The starting design is a 71-residue helical minibinder that rests its first helix, and a little of its third, against a Spo0A C-terminal domain-containing protein from Marvinbryantia.

Target sequence: MKDKIESLLYSVGAFEHYKGYSYFVQAVMLAAENPERLTDVCKQIYTPIAEANHTTLSNVNKDIRTLRDHFWNNGGKERIIEWTGCSAWEAQKPYPKEFIGIIVRVLENEKSQN

Starting binder sequence: SNESESERELRRQLRRYRNYFDLRVEDSDDPEAQRLFRQFKAAFKAGDLEKALRVAEELTKYLVEKAKERQ

The predicted pose of the binder on its target:
Amino acid sequence: MKDKIESLLYSVGAFEHYKGYSYFVQAVMLAAENPERLTDVCKQIYTPIAEANHTTLSNVNKDIRTLRDHFWNNGGKERIIEWTGCSAWEAQKPYPKEFIGIIVRVLENEKSQN
Amino acid sequence: SNESESERELRRQLRRYRNYFDLRVEDSDDPEAQRLFRQFKAAFKAGDLEKALRVAEELTKYLVEKAKERQ
Repeated sequence: MKDKIESLLYSVGAFEHYKGYSYFVQAVMLAAENPERLTDVCKQIYTPIAEANHTTLSNVNKDIRTLRDHFWNNGGKERIIEWTGCSAWEAQKPYPKEFIGIIVRVLENEKSQN
Repeated sequence: SNESESERELRRQLRRYRNYFDLRVEDSDDPEAQRLFRQFKAAFKAGDLEKALRVAEELTKYLVEKAKERQ
């Protein structure tokens, strides 16, 4: 699971030097285990990550946002449209929670494609 | 097959819209977006695929317009 997430991120370039890379991978894993966590991302996703990494919810959110901005500006926009089949994303980049949700949905679709 | 390829493709398109709205509208505090999303979900659940598509296109246009205004 972790390897599949990293493989998707690798397809648009390696982003390991961003602090938010590890946080984002953990966020996707938590959301994939229980998609209901996306209804309260601060409590259900960011807080557990912040506690496990001895940092703040604000830092986790900021670092994931920075990764999302880099991804979006470096080919990620086209990848999101390709992965989702939905060009509506073009008008406005996803918020961090939406970005997490997109990756979770992409992983689910890969499982259903045997 | 009882369902045409056209209908299957329309259902796929509507599921893509549903995924987009689940992520972008579900938690929005915009009353008009919430109203349109409820109409979309009701039409899709009822199997009224043409109405669901019309509402999806209206909601998407609305969201794009609001995004431009916030710039």

On the binder's first helix, R16 lies against target G85, N19 hydrogen-bonds to target R105, and Y20, L23 and R24 gather around target W89. Binder R24 and D27 form salt bridges with target E98 and K97, respectively, while V64 and A67 on the third helix meet target A91 and Q92. All structures and binding outcomes here are predictions, with no experimental measurements behind them. Each design mutates the best binder so far, called the reference, and is compared with it.

What happens with R to P at position 16, beside target G85, and D to W at position 27, the loop residue paired with target K97? The design is predicted to bind more weakly. P16 touches target G85 and C86, and W27 reaches target P35, L38 and T39. These contacts probably fail to repay a lost salt bridge and a proline within a helix.

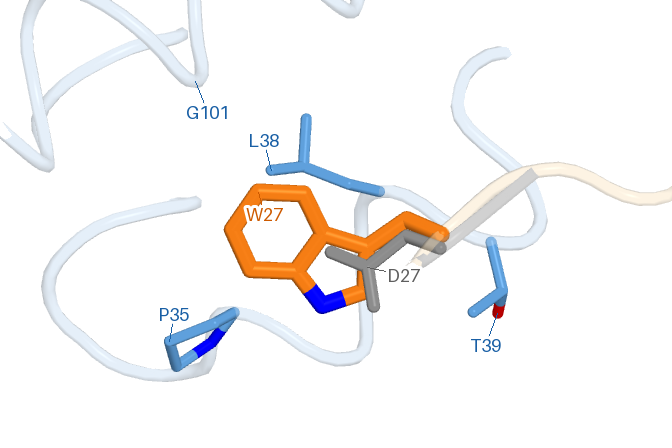
D to W at position 27, overlaid on the new pose, with the old side chain gray, the new one orange and target P35, L38, T39 and G101 blue. Dashes in these pictures mark polar contacts in a single prediction; the text counts only contacts that most of the models share.

What about N to P at position 19 with D to Y at position 27, replacing the partners of target R105 and K97? Binding is predicted to be weaker, and the binder cannot be placed reliably. Proline lacks the backbone hydrogen a helix uses, and tyrosine lacks aspartate's charge, so either mutation could be responsible.

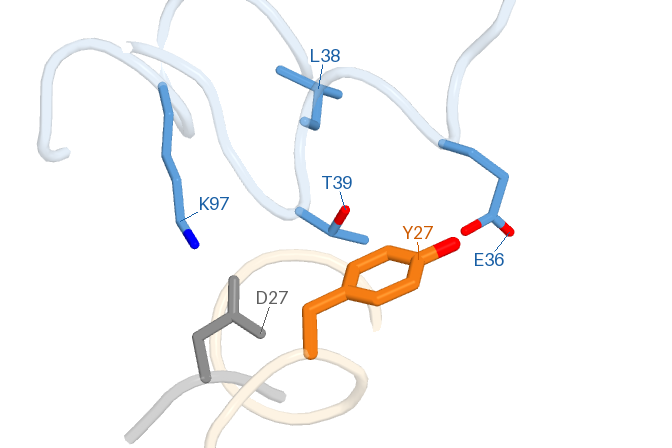
D to Y at position 27, with target E36, L38, T39 and K97.

Binder Y20 lies against target C86, A88 and W89, while A43, on the second helix, has no consistent target contact. How does Y to F at position 20 fare with A to L at position 43? This pair is predicted to bind much more weakly. No dependable pose emerges, so contacts cannot divide the blame between the missing hydroxyl and the bulkier leucine.

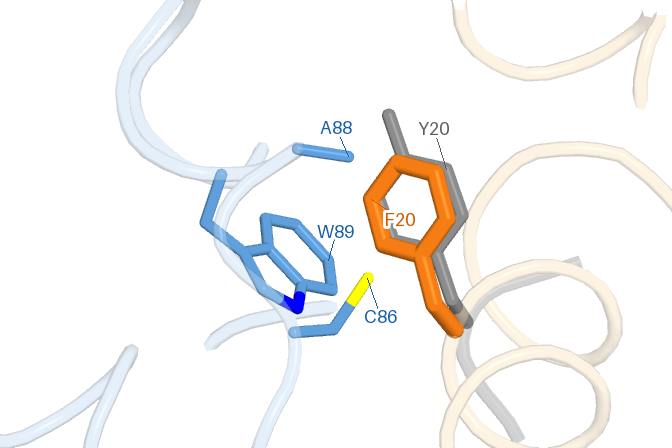
Y to F at position 20, with target C86, A88 and W89.

What if Y to F at position 20 comes with L to F at position 23, where leucine touches target W89, G101 and I102? Predicted binding is again much weaker, with an uncertain pose. The two rings sit about a helical turn apart and may crowd each other near target W89.

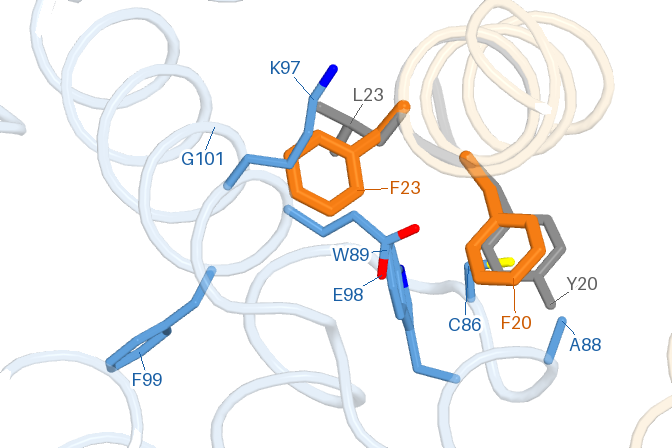
L to F at position 23 and Y to F at position 20, overlaid on the earlier pose near target C86, W89, E98 and G101.

What does Y to F at position 20 do alone, keeping the ring that meets target C86, A88 and W89? The design is predicted to bind more weakly and has no clear placement. Only the hydroxyl is removed, which suggests it helps seat the ring. The larger losses in the two preceding designs imply that their second mutations add a cost.

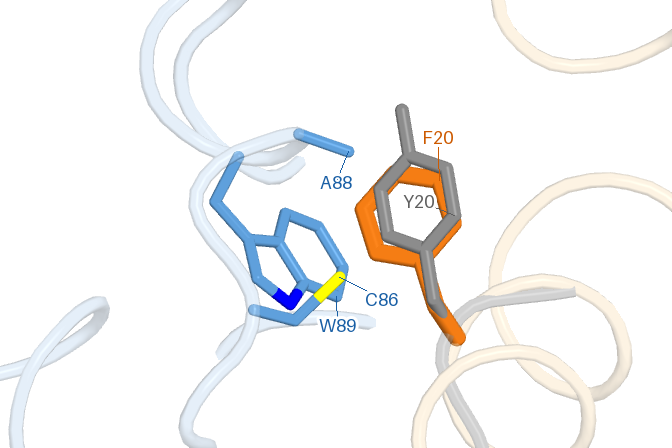
Y to F at position 20, overlaid on the earlier pose beside target C86, A88 and W89.

Binder R24 contacts target W89, Q92 and E98, hydrogen-bonds to the backbone of target Q92 and K93, and pairs with the charge of E98. What follows from R to Q at position 24? The model predicts much weaker binding and gives no trustworthy pose. Glutamine can donate hydrogen bonds, but being shorter and neutral, it probably cannot hold both the loop and the acid.

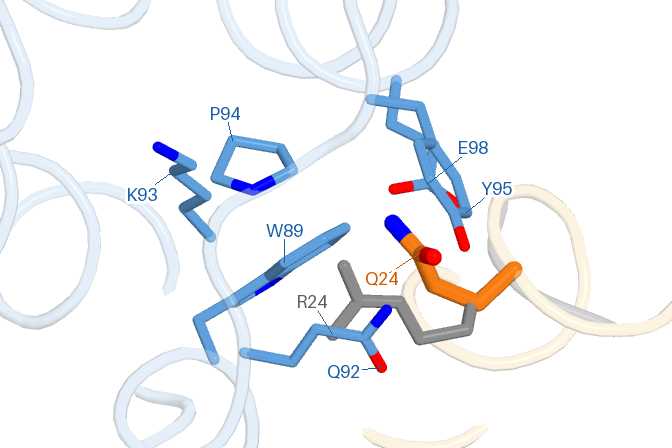
R to Q at position 24, overlaid on the earlier pose near target W89, Q92, K93 and E98.

How does Y to F at position 20 combine with V to A at position 64, where valine touches target A91? The design is predicted to bind more weakly, its placement unresolved. This resembles the result for phenylalanine alone, so no separate effect of trimming the valine is evident.

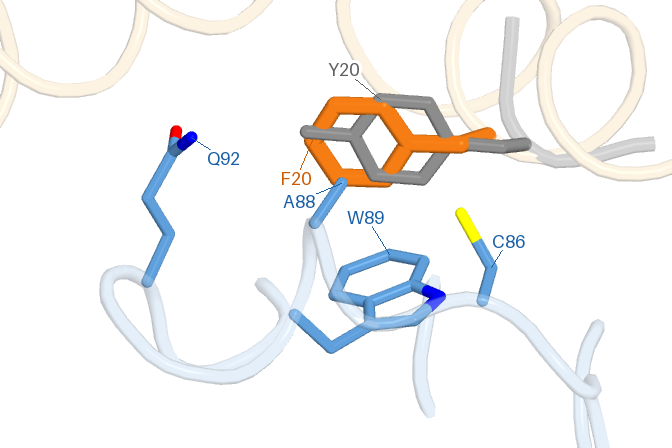
Y to F at position 20, with target C86, A88, W89 and Q92.

What comes of L to Y at position 23, the site facing target W89, G101 and I102? Much weaker binding is predicted, without a reliable pose. In the starting arrangement, a long, rigid ring may fit poorly where leucine lies close against the target.

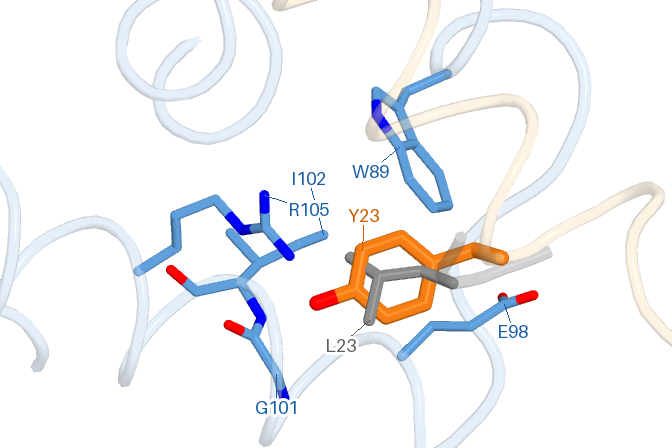
L to Y at position 23, with target W89, E98, G101, I102 and R105.

How does the patch at target C86, A88 and W89 respond to Y to W at position 20? This design is predicted to bind much more weakly, and its contacts are uncertain. Tryptophan is larger and places its hydrogen-bond donor differently, so being aromatic appears insufficient.

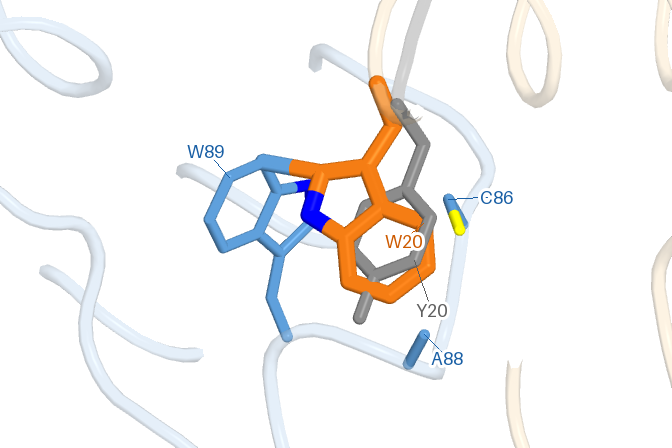
Y to W at position 20, with target C86, A88 and W89.

And Y to Q at position 20, which offers the same patch a flexible polar side chain? Predicted binding is much weaker here too, with no settled pose. Taken together, the replacements suggest that this site favors both a ring of tyrosine's size and its hydroxyl.

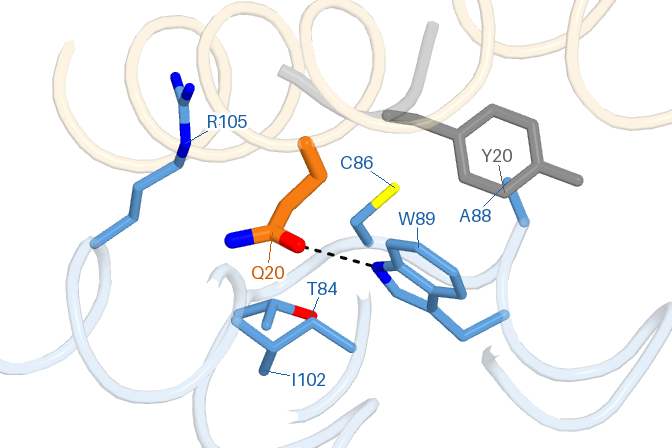
Y to Q at position 20, with target T84, C86, A88, W89, I102 and R105.

What results from L to F at position 23 with R to P at position 24, changing two neighbors of target W89? The pair is predicted to bind much more weakly and cannot be positioned with confidence. Proline removes arginine's polar contacts and may distort the helix, though the new ring could also contribute.

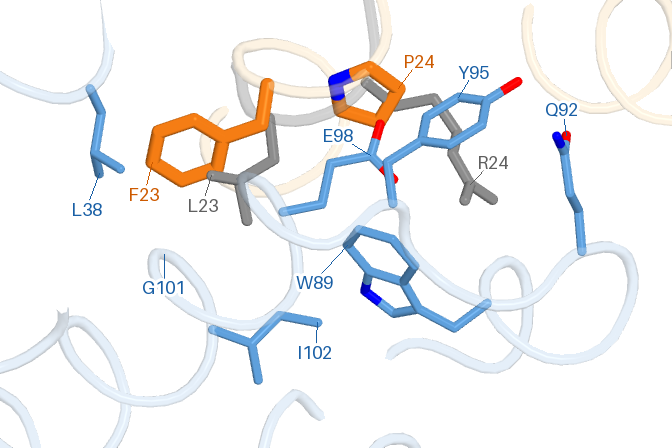
R to P at position 24 and L to F at position 23, overlaid on the earlier pose near target W89, Q92, E98 and I102.

Does V to F at position 64, opposite target A91, change anything? Predicted binding is about the same, and the mutation is not kept. F64 still touches target A91, while binder R24 loses its close packing against target E98. The extra bulk finds no new partner, which may explain the lack of gain.

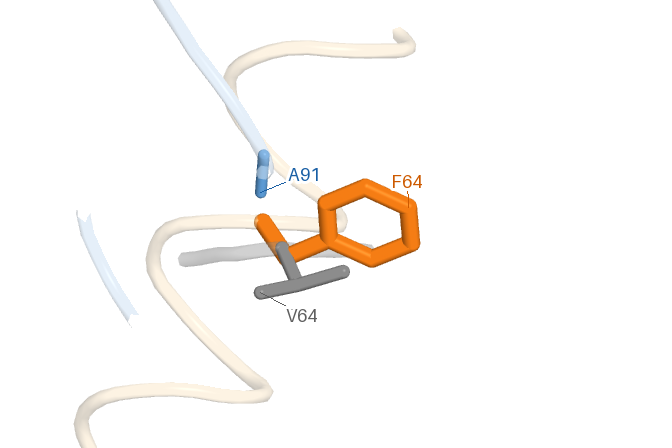
V to F at position 64, with target A91.

What is the effect of R to N at position 24, replacing the link to target E98 and the backbone of target Q92 and K93? The design is expected to bind much more weakly, and its pose is unclear. Asparagine, like glutamine, probably lacks the necessary reach and charge.

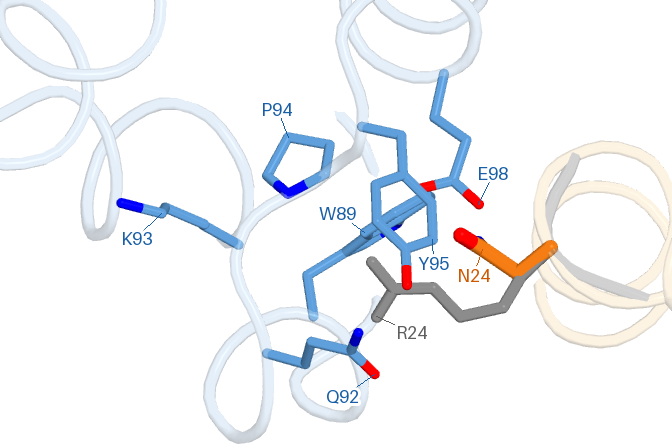
R to N at position 24, overlaid on the earlier pose near target W89, Q92, K93 and E98.

Binder N19 hydrogen-bonds to target R105, and A67 touches target Q92. What happens with N to Y at position 19 and A to L at position 67? The design is predicted to bind more weakly. Y19 meets target T84 and R105 and hydrogen-bonds to the backbone of target I102, while L67 touches target Q92 and Y95. These added contacts do not explain the loss.

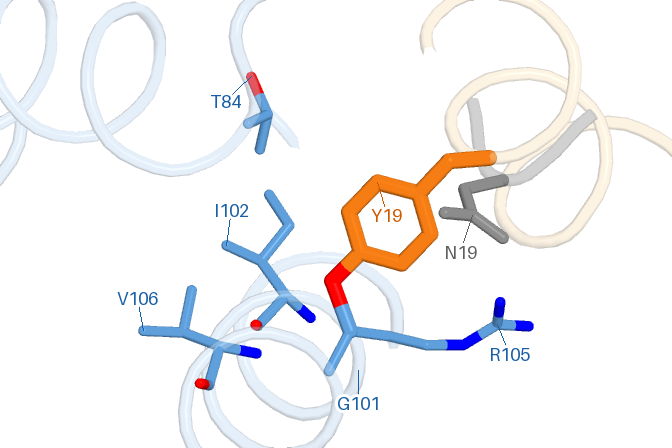
N to Y at position 19, with target T84, G101, I102, R105 and V106.

What about R to W at position 70, where the third helix only grazes target Y95? Predicted binding is essentially unchanged, and the starting design remains the reference. W70 makes no lasting target contact, so the position seems peripheral.

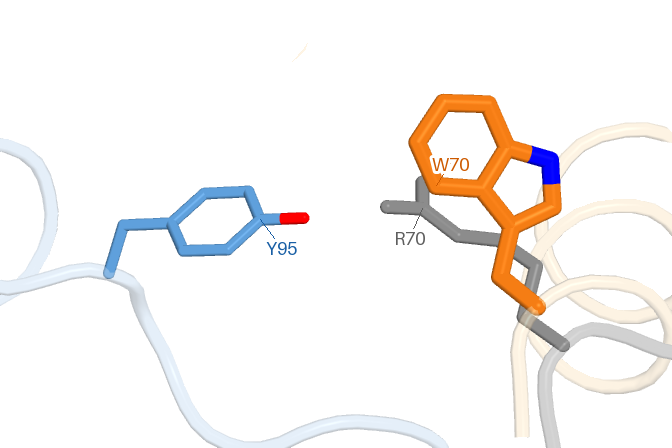
R to W at position 70, with target Y95.

How does R to Q at position 70, near target Y95, fare alongside Y to F at position 20? Weaker binding is predicted. F20 keeps tyrosine's neighbors, target C86, A88 and W89, and Q70 has no regular partner. The pose shifts: binder Q13 hydrogen-bonds to the backbone of target G85, L23 leaves target W89 and G101, and R16 moves from target G85 to T84, close to target R105. Repulsion between these arginines may add to the cost of the missing hydroxyl.

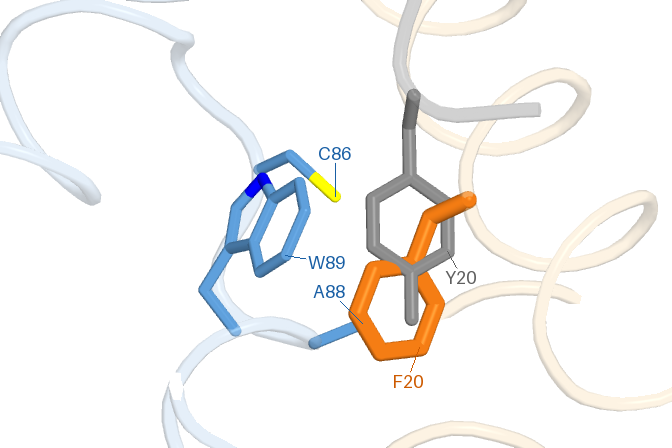
Y to F at position 20, with target C86, A88 and W89.

What follows from R to E at position 16 and R to D at position 70, reversing the charges beside target G85 and Y95? This design is predicted to bind much more tightly and becomes the reference, carrying both mutations forward. E16 lies against target T84 and R105 and forms a salt bridge with the latter, while D70 has no stable target contact. In a shifted pose, binder R12 and Q13 hydrogen-bond to the backbone of target W83 and G85, respectively, and R12 touches target N109. Binder L23 leaves target W89, G101 and I102. The new charge pair is a plausible cause, although neither mutation is tested alone.

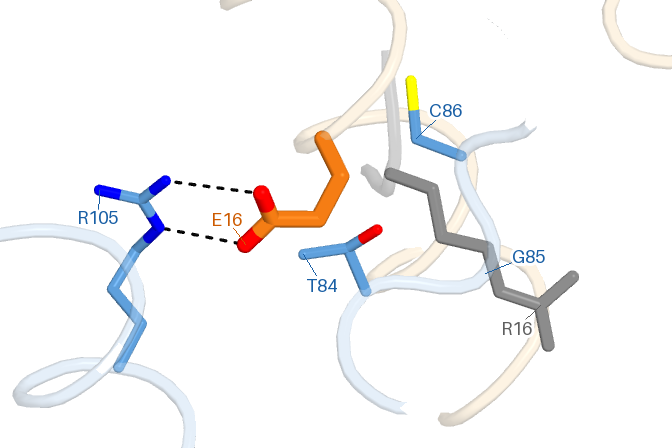
R to E at position 16, with target T84, G85, C86 and R105.

In this reference, binder L23 rests against target E98. What does L to R at position 23 do? The design is predicted to bind more tightly and takes over as the reference. R23 keeps the contact and adds a salt bridge to target E98. Arginine likely suits the site because the shifted pose has left it facing an acid, away from its former nonpolar neighbors.

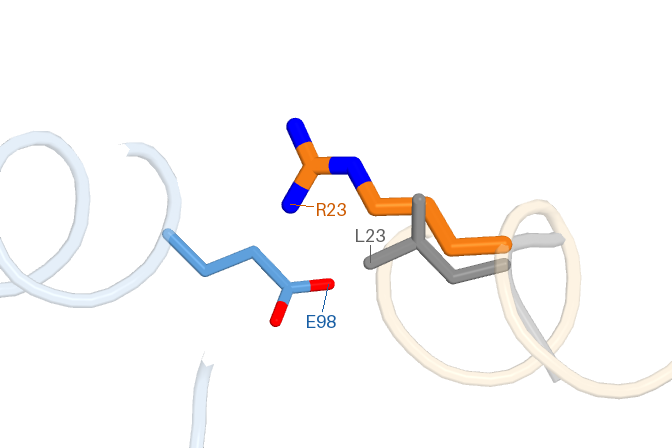
L to R at position 23, with target E98.

What happens with E to L at position 16, where glutamate touches target T84 and pairs with target R105? Predicted binding is much weaker, so glutamate stays. No reliable pose is found, but leucine offers similar bulk without charge, which supports the inference that the salt bridge matters.

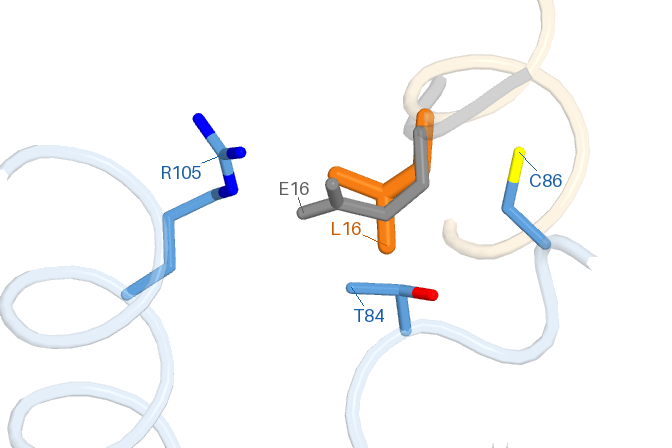
E to L at position 16, with target T84, C86 and R105.

The best design overall carries R to E at position 16, L to R at position 23 and R to D at position 70. It is predicted to bind much more tightly than the start, with a confidently modelled interface.

Final binder sequence: SNESESERELRRQLREYRNYFDRRVEDSDDPEAQRLFRQFKAAFKAGDLEKALRVAEELTKYLVEKAKEDQ

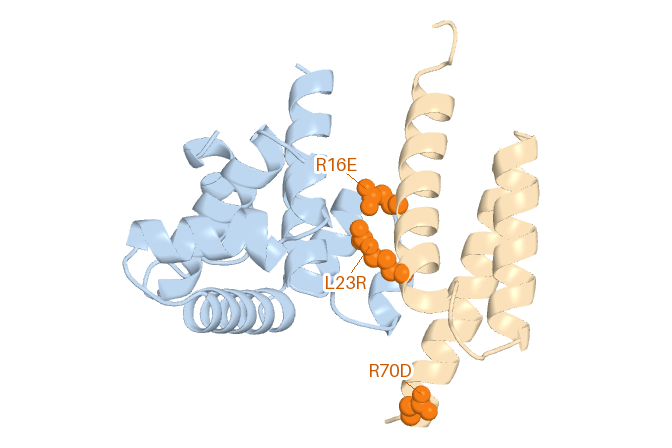
The final complex, with the target pale blue, the binder pale orange and side chains that differ from the start as orange spheres.

The predictions favor a first helix that matches the target's charges on either side of a tyrosine. Position 16 favors an acid facing target R105. Positions 23 and 24 favor arginines paired with target E98, with R24 also hydrogen-bonding to target Q92 and the backbone of K93. Between them, binder Y20 covers target C86, A88 and W89 and hydrogen-bonds to the backbone of A88. Binder R12, Q13 and Y17 add hydrogen bonds to the target backbone at W83, G85 and S87, though none is tested by mutation. On the third helix, the modest side chains of T60, V64 and A67 appear sufficient against target S87, A88, E90 and A91.

The predictions disfavor replacing binder Y20 or R24, putting leucine in place of E16, or, at least in the starting pose, placing an aromatic ring at position 23. Designs with proline in the first helix also fare poorly, though each carries a second mutation. Extra bulk on the third helix brings no predicted gain; what this surface appears to reward is complementary charge and hydrogen bonds to its exposed backbone.